Substitutions in a nanobody designed against an SUI1 homolog

The target is the protein translation factor SUI1 homolog from Nitrososphaeria.

Target sequence: MLKRLDEDDVKITVQLDVIKRGKRVTTIKGFTNEEQIASTAHELKKSIGTGGTYKNGIIVLQGDHRSKVTDFLLSKGFDKDAIEVI

Starting nanobody, numbered sequentially along the chain: QVQLVESGGGLVQAGGSLRLSCAASGFDFLYNRMHWYRQAPGKEREWVAAINPINNATHYADSVKGRFTISRDNAKNTVYLQMNSLKPEDTAVYYCNVRRRGYSSDPIDYWGQGTQVTVSS

Backbone model:
Amino acid sequence: MLKRLDEDDVKITVQLDVIKRGKRVTTIKGFTNEEQIASTAHELKKSIGTGGTYKNGIIVLQGDHRSKVTDFLLSKGFDKDAIEVI
Amino acid sequence: QVQLVESGGGLVQAGGSLRLSCAASGFDFLYNRMHWYRQAPGKEREWVAAINPINNATHYADSVKGRFTISRDNAKNTVYLQMNSLKPEDTAVYYCNVRRRGYSSDPIDYWGQGTQVTVSS
């Protein structure tokens, strides 16, 4: 029987947030591996063509890009069950 | 195409140690959870260990906790299984595995050919 505990305990959250002056951003949370955070932020900014940064394990992209971020993660092999879109 | 190639198996006396390697290619190793499984003669394949790419968290079957350590080297696209305090019951073919879902609704398991570990008393 396959063990699936790590799938249940770890999720990537892709969330639309509204920050100062009503600006919309997409945040990506859940990565704790610094190499993965940096690589993911770099590739997303490049492929989407938007501004963004990462700090304290959170990637922040300008605009609502939840759909494009989700497609990126799925293309990299993440289980859709490990991705939460809010 | 996904390829997984295990190595490092062999014959070892009980109480001994072995380190298995799994060289991976054909997928984005950095983003994929990796597993070790094993199959003893006449038994079903059983899960041994996993390493999560998100936080490098490791998980183990109860039968190997404290004796086996899974690790990964992202620069080499390689997963390791350090096996210490080996017992005859650890005798099996050890398989590296990646399960990929992506856009598919059904996950696909990819396996290597396996590497034989034989523990004698």

All structures and binding outcomes described here come from computation, and none from experimental measurement.

Round 1 applies D28A and Y31F to the starting design and is predicted to be harmful. Binder Asp28 forms a salt bridge with target Lys76, while binder Tyr31 rests against target Gln36, Lys76 and Phe78 and hydrogen-bonds to Thr40. The variant cannot be placed reliably on the target. Losing the carboxylate, the hydroxyl or both is a plausible cause.

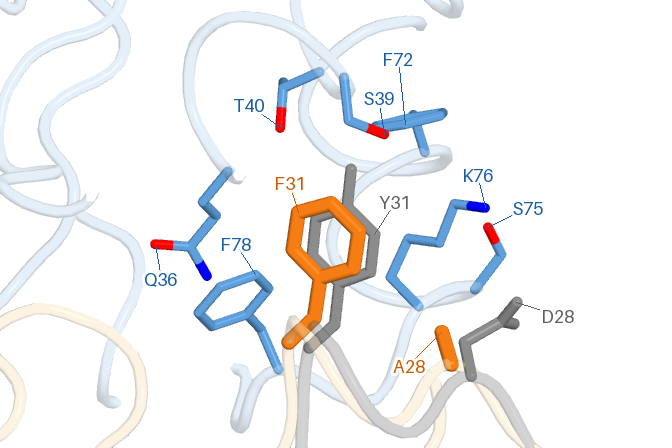
Y31F and D28A near target Gln36, Thr40, Lys76 and Phe78, with old side chains gray, new ones orange and target residues blue. In every panel, a dashed line is a polar contact in that particular model; a bond that most other predictions lack is treated as absent in the text.

Round 2 combines P53L, N56D and I108T, also with a harmful predicted effect. Binder Pro53 and Asn56 only graze target Gln36 and Asn33, respectively, and binder Ile108 makes no lasting contact. Such sparse contacts do not explain why the variant lacks a dependable binding mode.

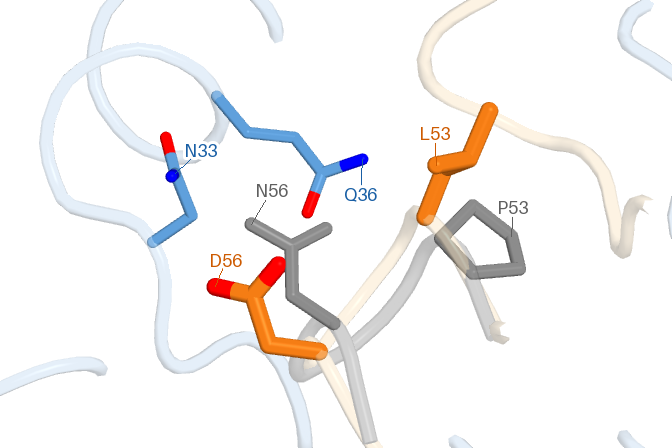
P53L and N56D beside target Asn33 and Gln36.

In round 3, R33K with N52R is predicted to be harmful. Binder Arg33 forms salt bridges with target Asp6 and Glu7, and binder Asn52 brushes target Val10. No credible complex emerges for the variant. Lysine keeps the charge but has less reach, and the new arginine may be too large for its site.

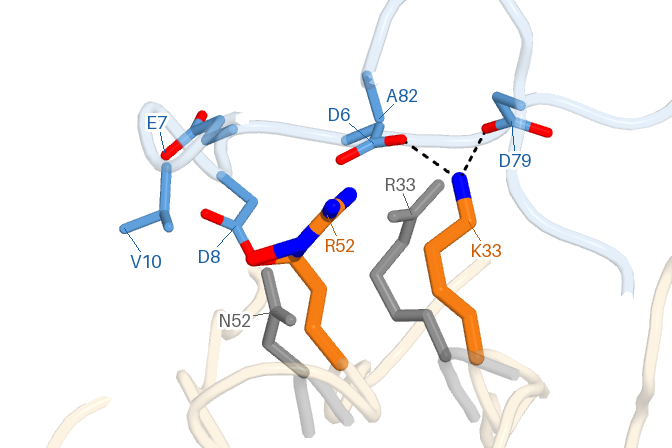
R33K and N52R near target Asp6, Glu7, Asp8 and Val10.

Round 4 changes CDR3 of the starting design with R100T, R101Y and Y103R, a set predicted to be helpful. Binder Tyr101 trades the arginine's salt bridge with target Asp79 for packing against Phe78 and Asp79 and a hydrogen bond between its backbone and that of target Gly77. Binder Arg103 forms a salt bridge with target Asp71, where tyrosine only lay against Asp71 and Leu74. Binder position 100 remains peripheral. The exchange appears to match ring with ring and base with acid, and the variant becomes the current lead.

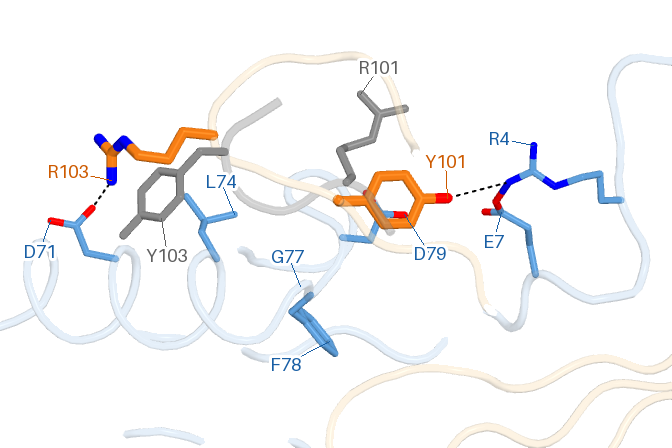
R101Y and Y103R with target Asp71, Leu74, Gly77, Phe78 and Asp79.

Round 5 makes the reversions Y101R and R103Y, which are predicted to be harmful. Binder Arg101 hydrogen-bonds to the backbone of target Leu74 in place of the contacts with Gly77, Phe78 and Asp79, and binder Tyr103 holds no persistent contact. Because binder Thr100 stays, this comparison supports the Tyr101 and Arg103 pair, without separating the two.

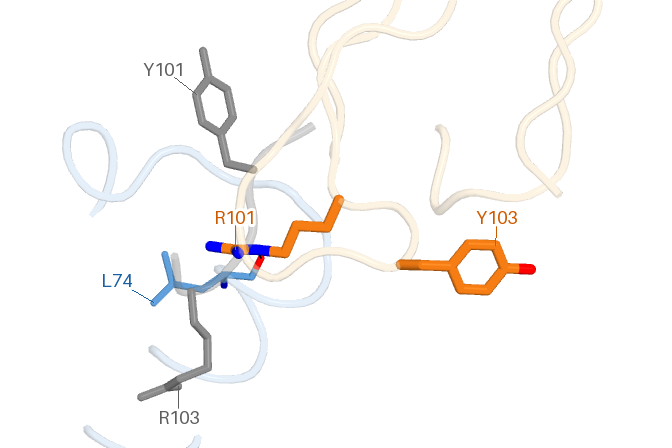
Y101R and R103Y near target Leu74, with the old binder overlaid on the new pose.

For N32F and T100I in round 6, the predicted effect is very harmful. Binder Asn32 hydrogen-bonds to the backbone of target Lys76 and sits against Gly77, which binder Thr100 skims. The variant has no well-defined position on the target. Phenylalanine cannot supply that side-chain bond, and larger nonpolar groups may crowd this stretch of backbone.

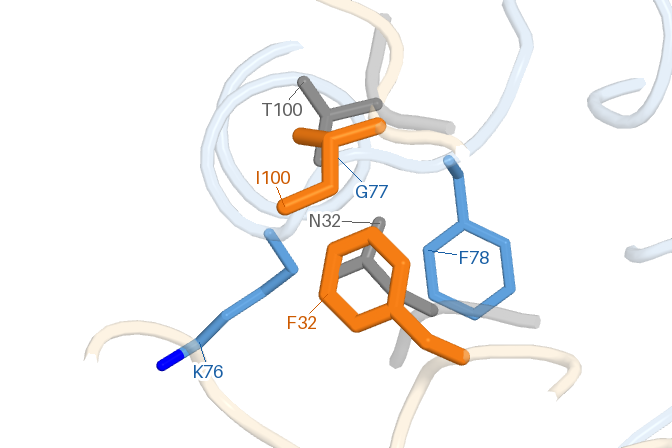
N32F and T100I beside target Lys76, Gly77 and Phe78.

Round 7 introduces L30F, Y31F and Y101R and is predicted to be strongly harmful. In the current lead, binder Leu30 bonds through its backbone to target Gln36. The variant enlarges that residue, strips binder Tyr31 of the hydroxyl suited to target Thr40, and removes the ring lying against target Phe78 and Asp79. Any of these could explain why no reliable complex is found.

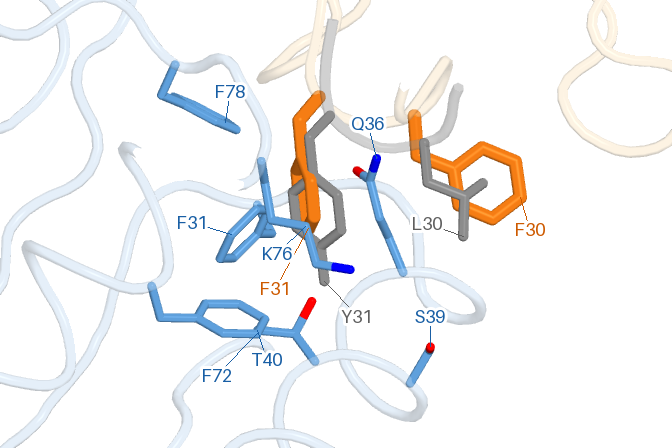
Binder Y31F and L30F near target Phe31, Gln36, Thr40, Phe72 and Lys76.

N32Q and P53V, paired in round 8, are predicted to be very harmful. The variant's placement is uncertain. Glutamine keeps the amide of binder Asn32, but its extra methylene may misalign the bond to the backbone of target Lys76. Binder Pro53 has only faint contact with target Asn33 and Gln36, although a branched valine could alter the loop.

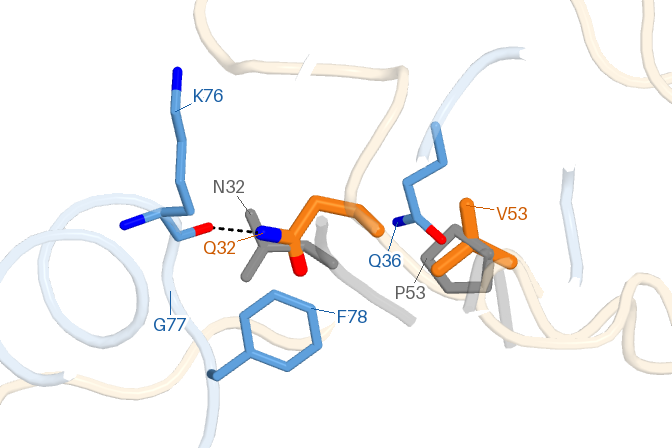
N32Q and P53V with target Gln36, Lys76, Gly77 and Phe78.

Round 9 tests D28Q and H35K, which are predicted to be harmless but bring no gain, so the current lead stays. Binder Gln28 still lies against target Lys76 without the salt bridge. Binder Lys35 replaces histidine's hydrogen bond to target Asp6 with a salt bridge, but approaches the positive target Arg4. Elsewhere, binder Tyr37 gains a hydrogen bond to target Asp6, and binder Arg33 loses its salt bridge with target Glu7. Gains and losses may cancel.

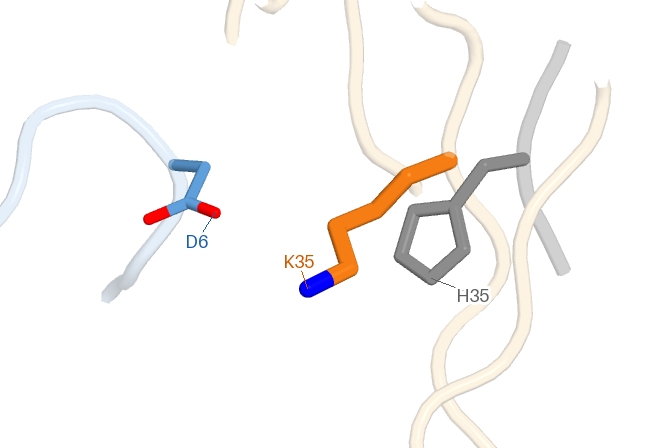
H35K beside target Asp6.

In round 10, Y31L and N55S are predicted to be severely harmful. Binder Tyr31 nestles against target Phe31, Phe72 and Lys76 while bonding to Thr40, and binder Asn55 touches target Val10. The variant finds no convincing binding mode. Leucine offers neither ring nor hydroxyl, so hydrophobicity alone may be insufficient here, though the shorter serine could contribute.

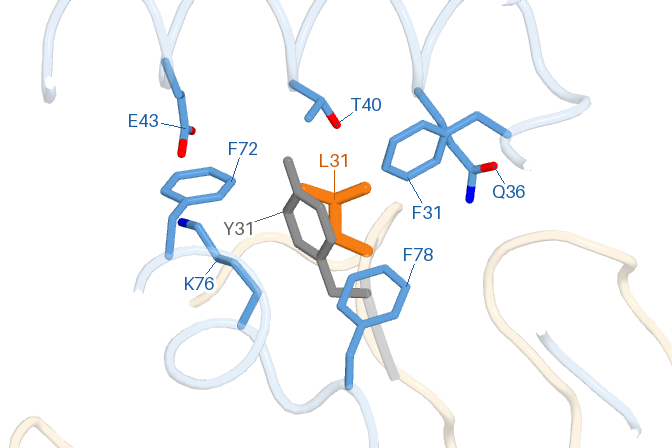
Binder Y31L among target Phe31, Thr40, Phe72, Lys76 and Phe78.

Round 11 brings P53A and I54N into CDR2, with a helpful predicted effect. Binder Ile54 lies against target Val10, Ile12, Phe31 and Phe78. Asparagine keeps only Val10 among these, but adds side-chain hydrogen bonds to the backbone of target Gly30 and Thr32. Binder Ala53, free of proline's ring, bonds through its backbone to target Asn33, and binder Tyr31 gains a bond to the backbone of target Thr40. Polar pairing appears to outweigh the lost nonpolar contact, and both substitutions are carried forward.

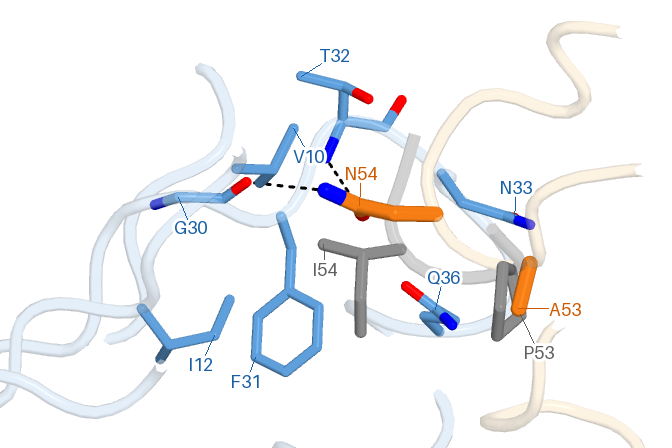
I54N and P53A near target Val10, Ile12 and the Gly30 to Asn33 loop.

G102N and I108T follow in round 12 and are predicted to be helpful. Binder Gly102 grazes target Leu74 and Phe78, and neither new residue contacts the target consistently. However, binder Ser104 gains a main-chain hydrogen bond with the backbone of target Lys80, and binder Asn54 gains a bond to target Thr32. The benefit may be indirect, perhaps through the shape of CDR3. Both substitutions join the current lead.

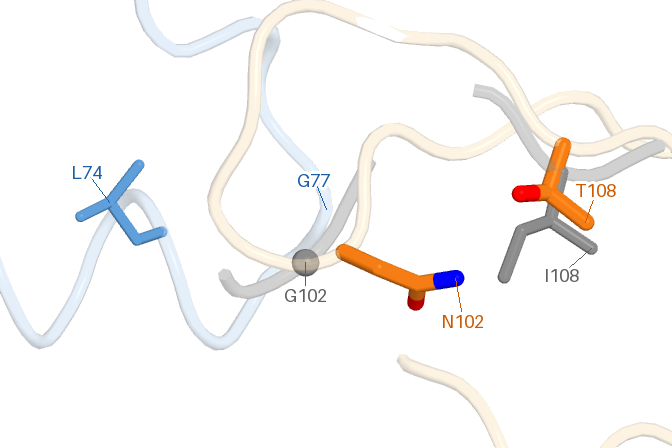
G102N and I108T with target Leu74 and Gly77.

Round 13 pairs R33H with N56L and is predicted to be helpful. Binder Arg33 bonds to the backbone of target Asp6 and rests on Glu7, whereas histidine merely brushes target Val10. Binder Leu56 makes light contact with target Asn33, where asparagine had no steady partner. These contacts do not explain the gain, but binder Asn54 picks up bonds to the backbone of target Gly30 and Asn33, suggesting that CDR2 seats better. This variant becomes the current lead.

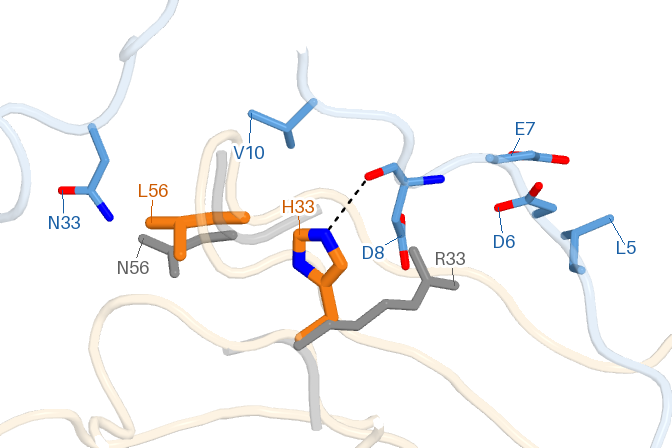
Binder R33H and N56L near target Asp6, Glu7, Val10 and Asn33.

In round 14, Y31H and N54D are predicted to be highly harmful. Both replace extensively connected binder residues, and the variant cannot be docked with confidence. Histidine probably cannot reach target Thr40 while covering the neighboring phenylalanines as tyrosine does. Aspartate resembles asparagine in shape, but its charged side chain cannot donate hydrogen bonds to the target's backbone carbonyls.

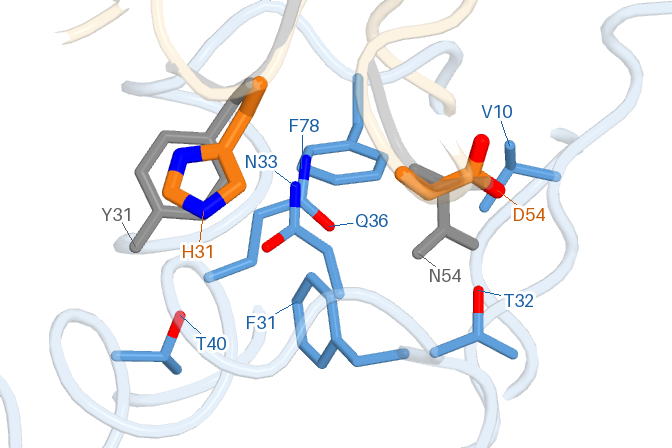
N54D and Y31H near target Phe31, Thr32, Asn33 and Thr40, with the variant overlaid on the earlier design's pose.

Round 15 substitutes N54L and N55Q, and the predicted effect is very harmful. Binder Leu54 contacts target Val10, Ile12, Phe31 and Phe78, much as isoleucine did, but asparagine's side-chain hydrogen bonds disappear. Binder Gln55 reaches target Thr32 and bonds to the backbone of Gly30, while binder Tyr31 and Ala53 lose bonds to the target's Thr40 backbone and Gln36, respectively. Together with round 11, this suggests that position 54 prefers an amide, although neither round isolates it.

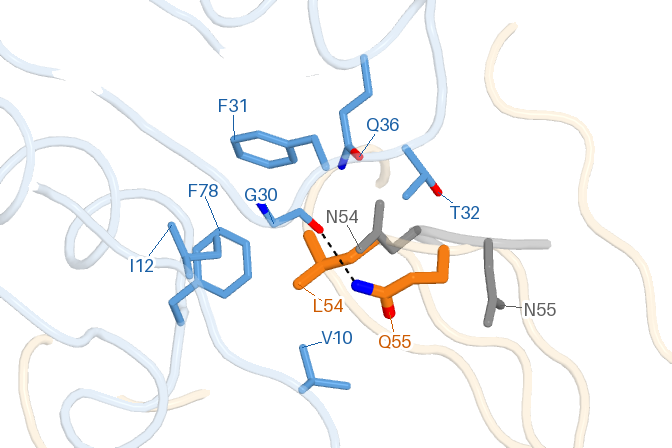
N54L and N55Q with target Val10, Ile12, Gly30, Phe31, Thr32 and Phe78.

A53Y, N54I and P107I, combined in round 16, are predicted to be strongly harmful. Binder Ala53 bonds through its backbone to target Asn33 and Gln36, and binder Pro107 has no regular target partner. No trustworthy complex results. Isoleucine at binder position 54 removes the amide but allows a defined complex in earlier designs, so the bulky tyrosine or the loss of proline may share responsibility.

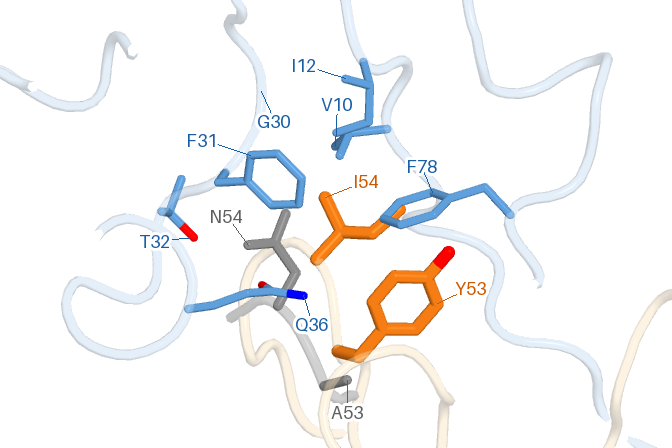
N54I and A53Y near target Val10, Gly30, Phe31, Thr32 and Gln36.

Round 17 makes Y31I and T100D, a pair predicted to be severely harmful. The variant's position on the target is unresolved. Isoleucine lacks the ring and hydroxyl with which binder Tyr31 engages the target's phenylalanines and Thr40. Aspartate also places a charge near target Gly77, which binder Thr100 only skims, perhaps with no partner to offset it.

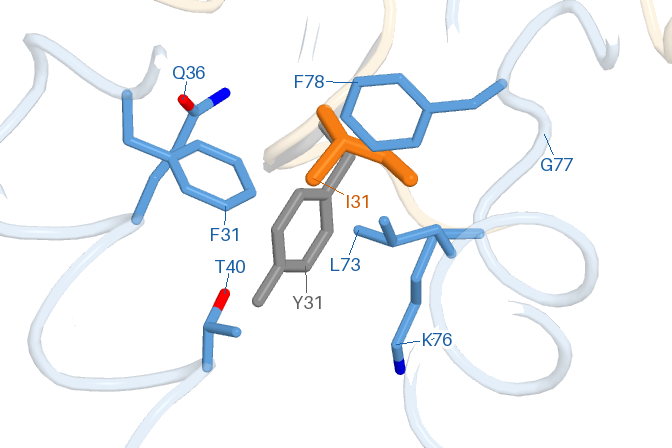
Binder Y31I near target Phe31, Gln36, Thr40 and Phe78, with the variant overlaid on the earlier design's pose.

In round 18, H35Q and Y101V are predicted to be very harmful. Binder Gln35 loses histidine's contact with target Arg4 and only grazes Leu2 and Leu5. Binder Val101 touches target Gly77 but lacks tyrosine's backbone bond there and its packing against Phe78 and Asp79. The nanobody shifts, parting binder Tyr31 from target Phe31 and Phe72 and breaking the bond from binder Asn32 to target Lys76. One or both replaced residues may help set the overall orientation.

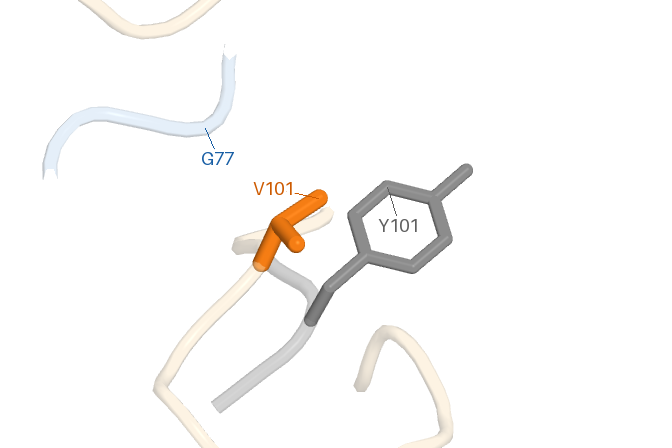
Y101V beside target Gly77, with the old binder overlaid on the new pose.

The best design overall is that of round 13, which is predicted to bind far better than the starting nanobody and has a confidently modelled interface. It carries R33H, P53A, I54N, N56L, R100T, R101Y, G102N, Y103R and I108T.

Final sequence: QVQLVESGGGLVQAGGSLRLSCAASGFDFLYNHMHWYRQAPGKEREWVAAINANNLATHYADSVKGRFTISRDNAKNTVYLQMNSLKPEDTAVYYCNVRTYNRSSDPTDYWGQGTQVTVSS

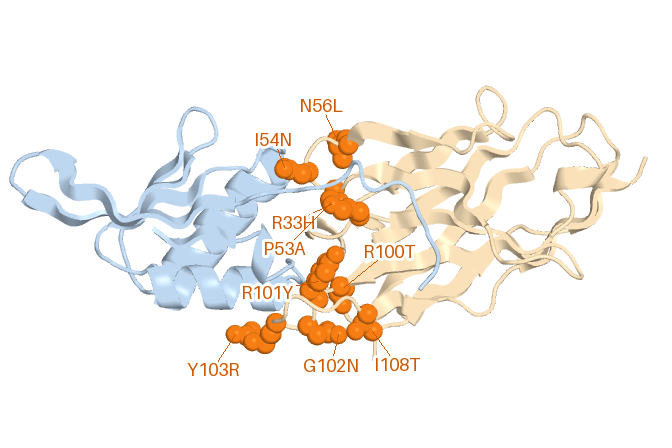
The whole final complex, with the target pale blue, the binder pale orange and side chains that differ from the start as orange spheres.

Against this target, the predictions favor an interface built on binder positions 31, 54 and 101, with the caution that every substitution is tested alongside others. Position 31 suits tyrosine, whose ring meets target Phe31, Phe72 and Phe78 and whose hydroxyl reaches Thr40. Position 54 suits asparagine, a neutral amide that donates hydrogen bonds to the target backbone between Gly30 and Asn33, with a small alanine beside it at binder position 53. Position 101 suits an aromatic ring against target Phe78 and Asp79, accompanied by binder Arg103 opposite target Asp71. In support, the short amide of binder Asn32 engages the backbone of target Lys76, while the salt bridges of binder Asp28 and the original Arg33 appear more dispensable.

The predictions disfavor variants that replace binder Tyr31, even with phenylalanine, enlarge Asn32, put leucine, valine or tyrosine at position 53, exchange Asn54 for an acidic or aliphatic residue, or remove the ring at position 101. Overall, they favor tyrosines on the target's aromatic patch and compact polar side chains along its exposed backbone.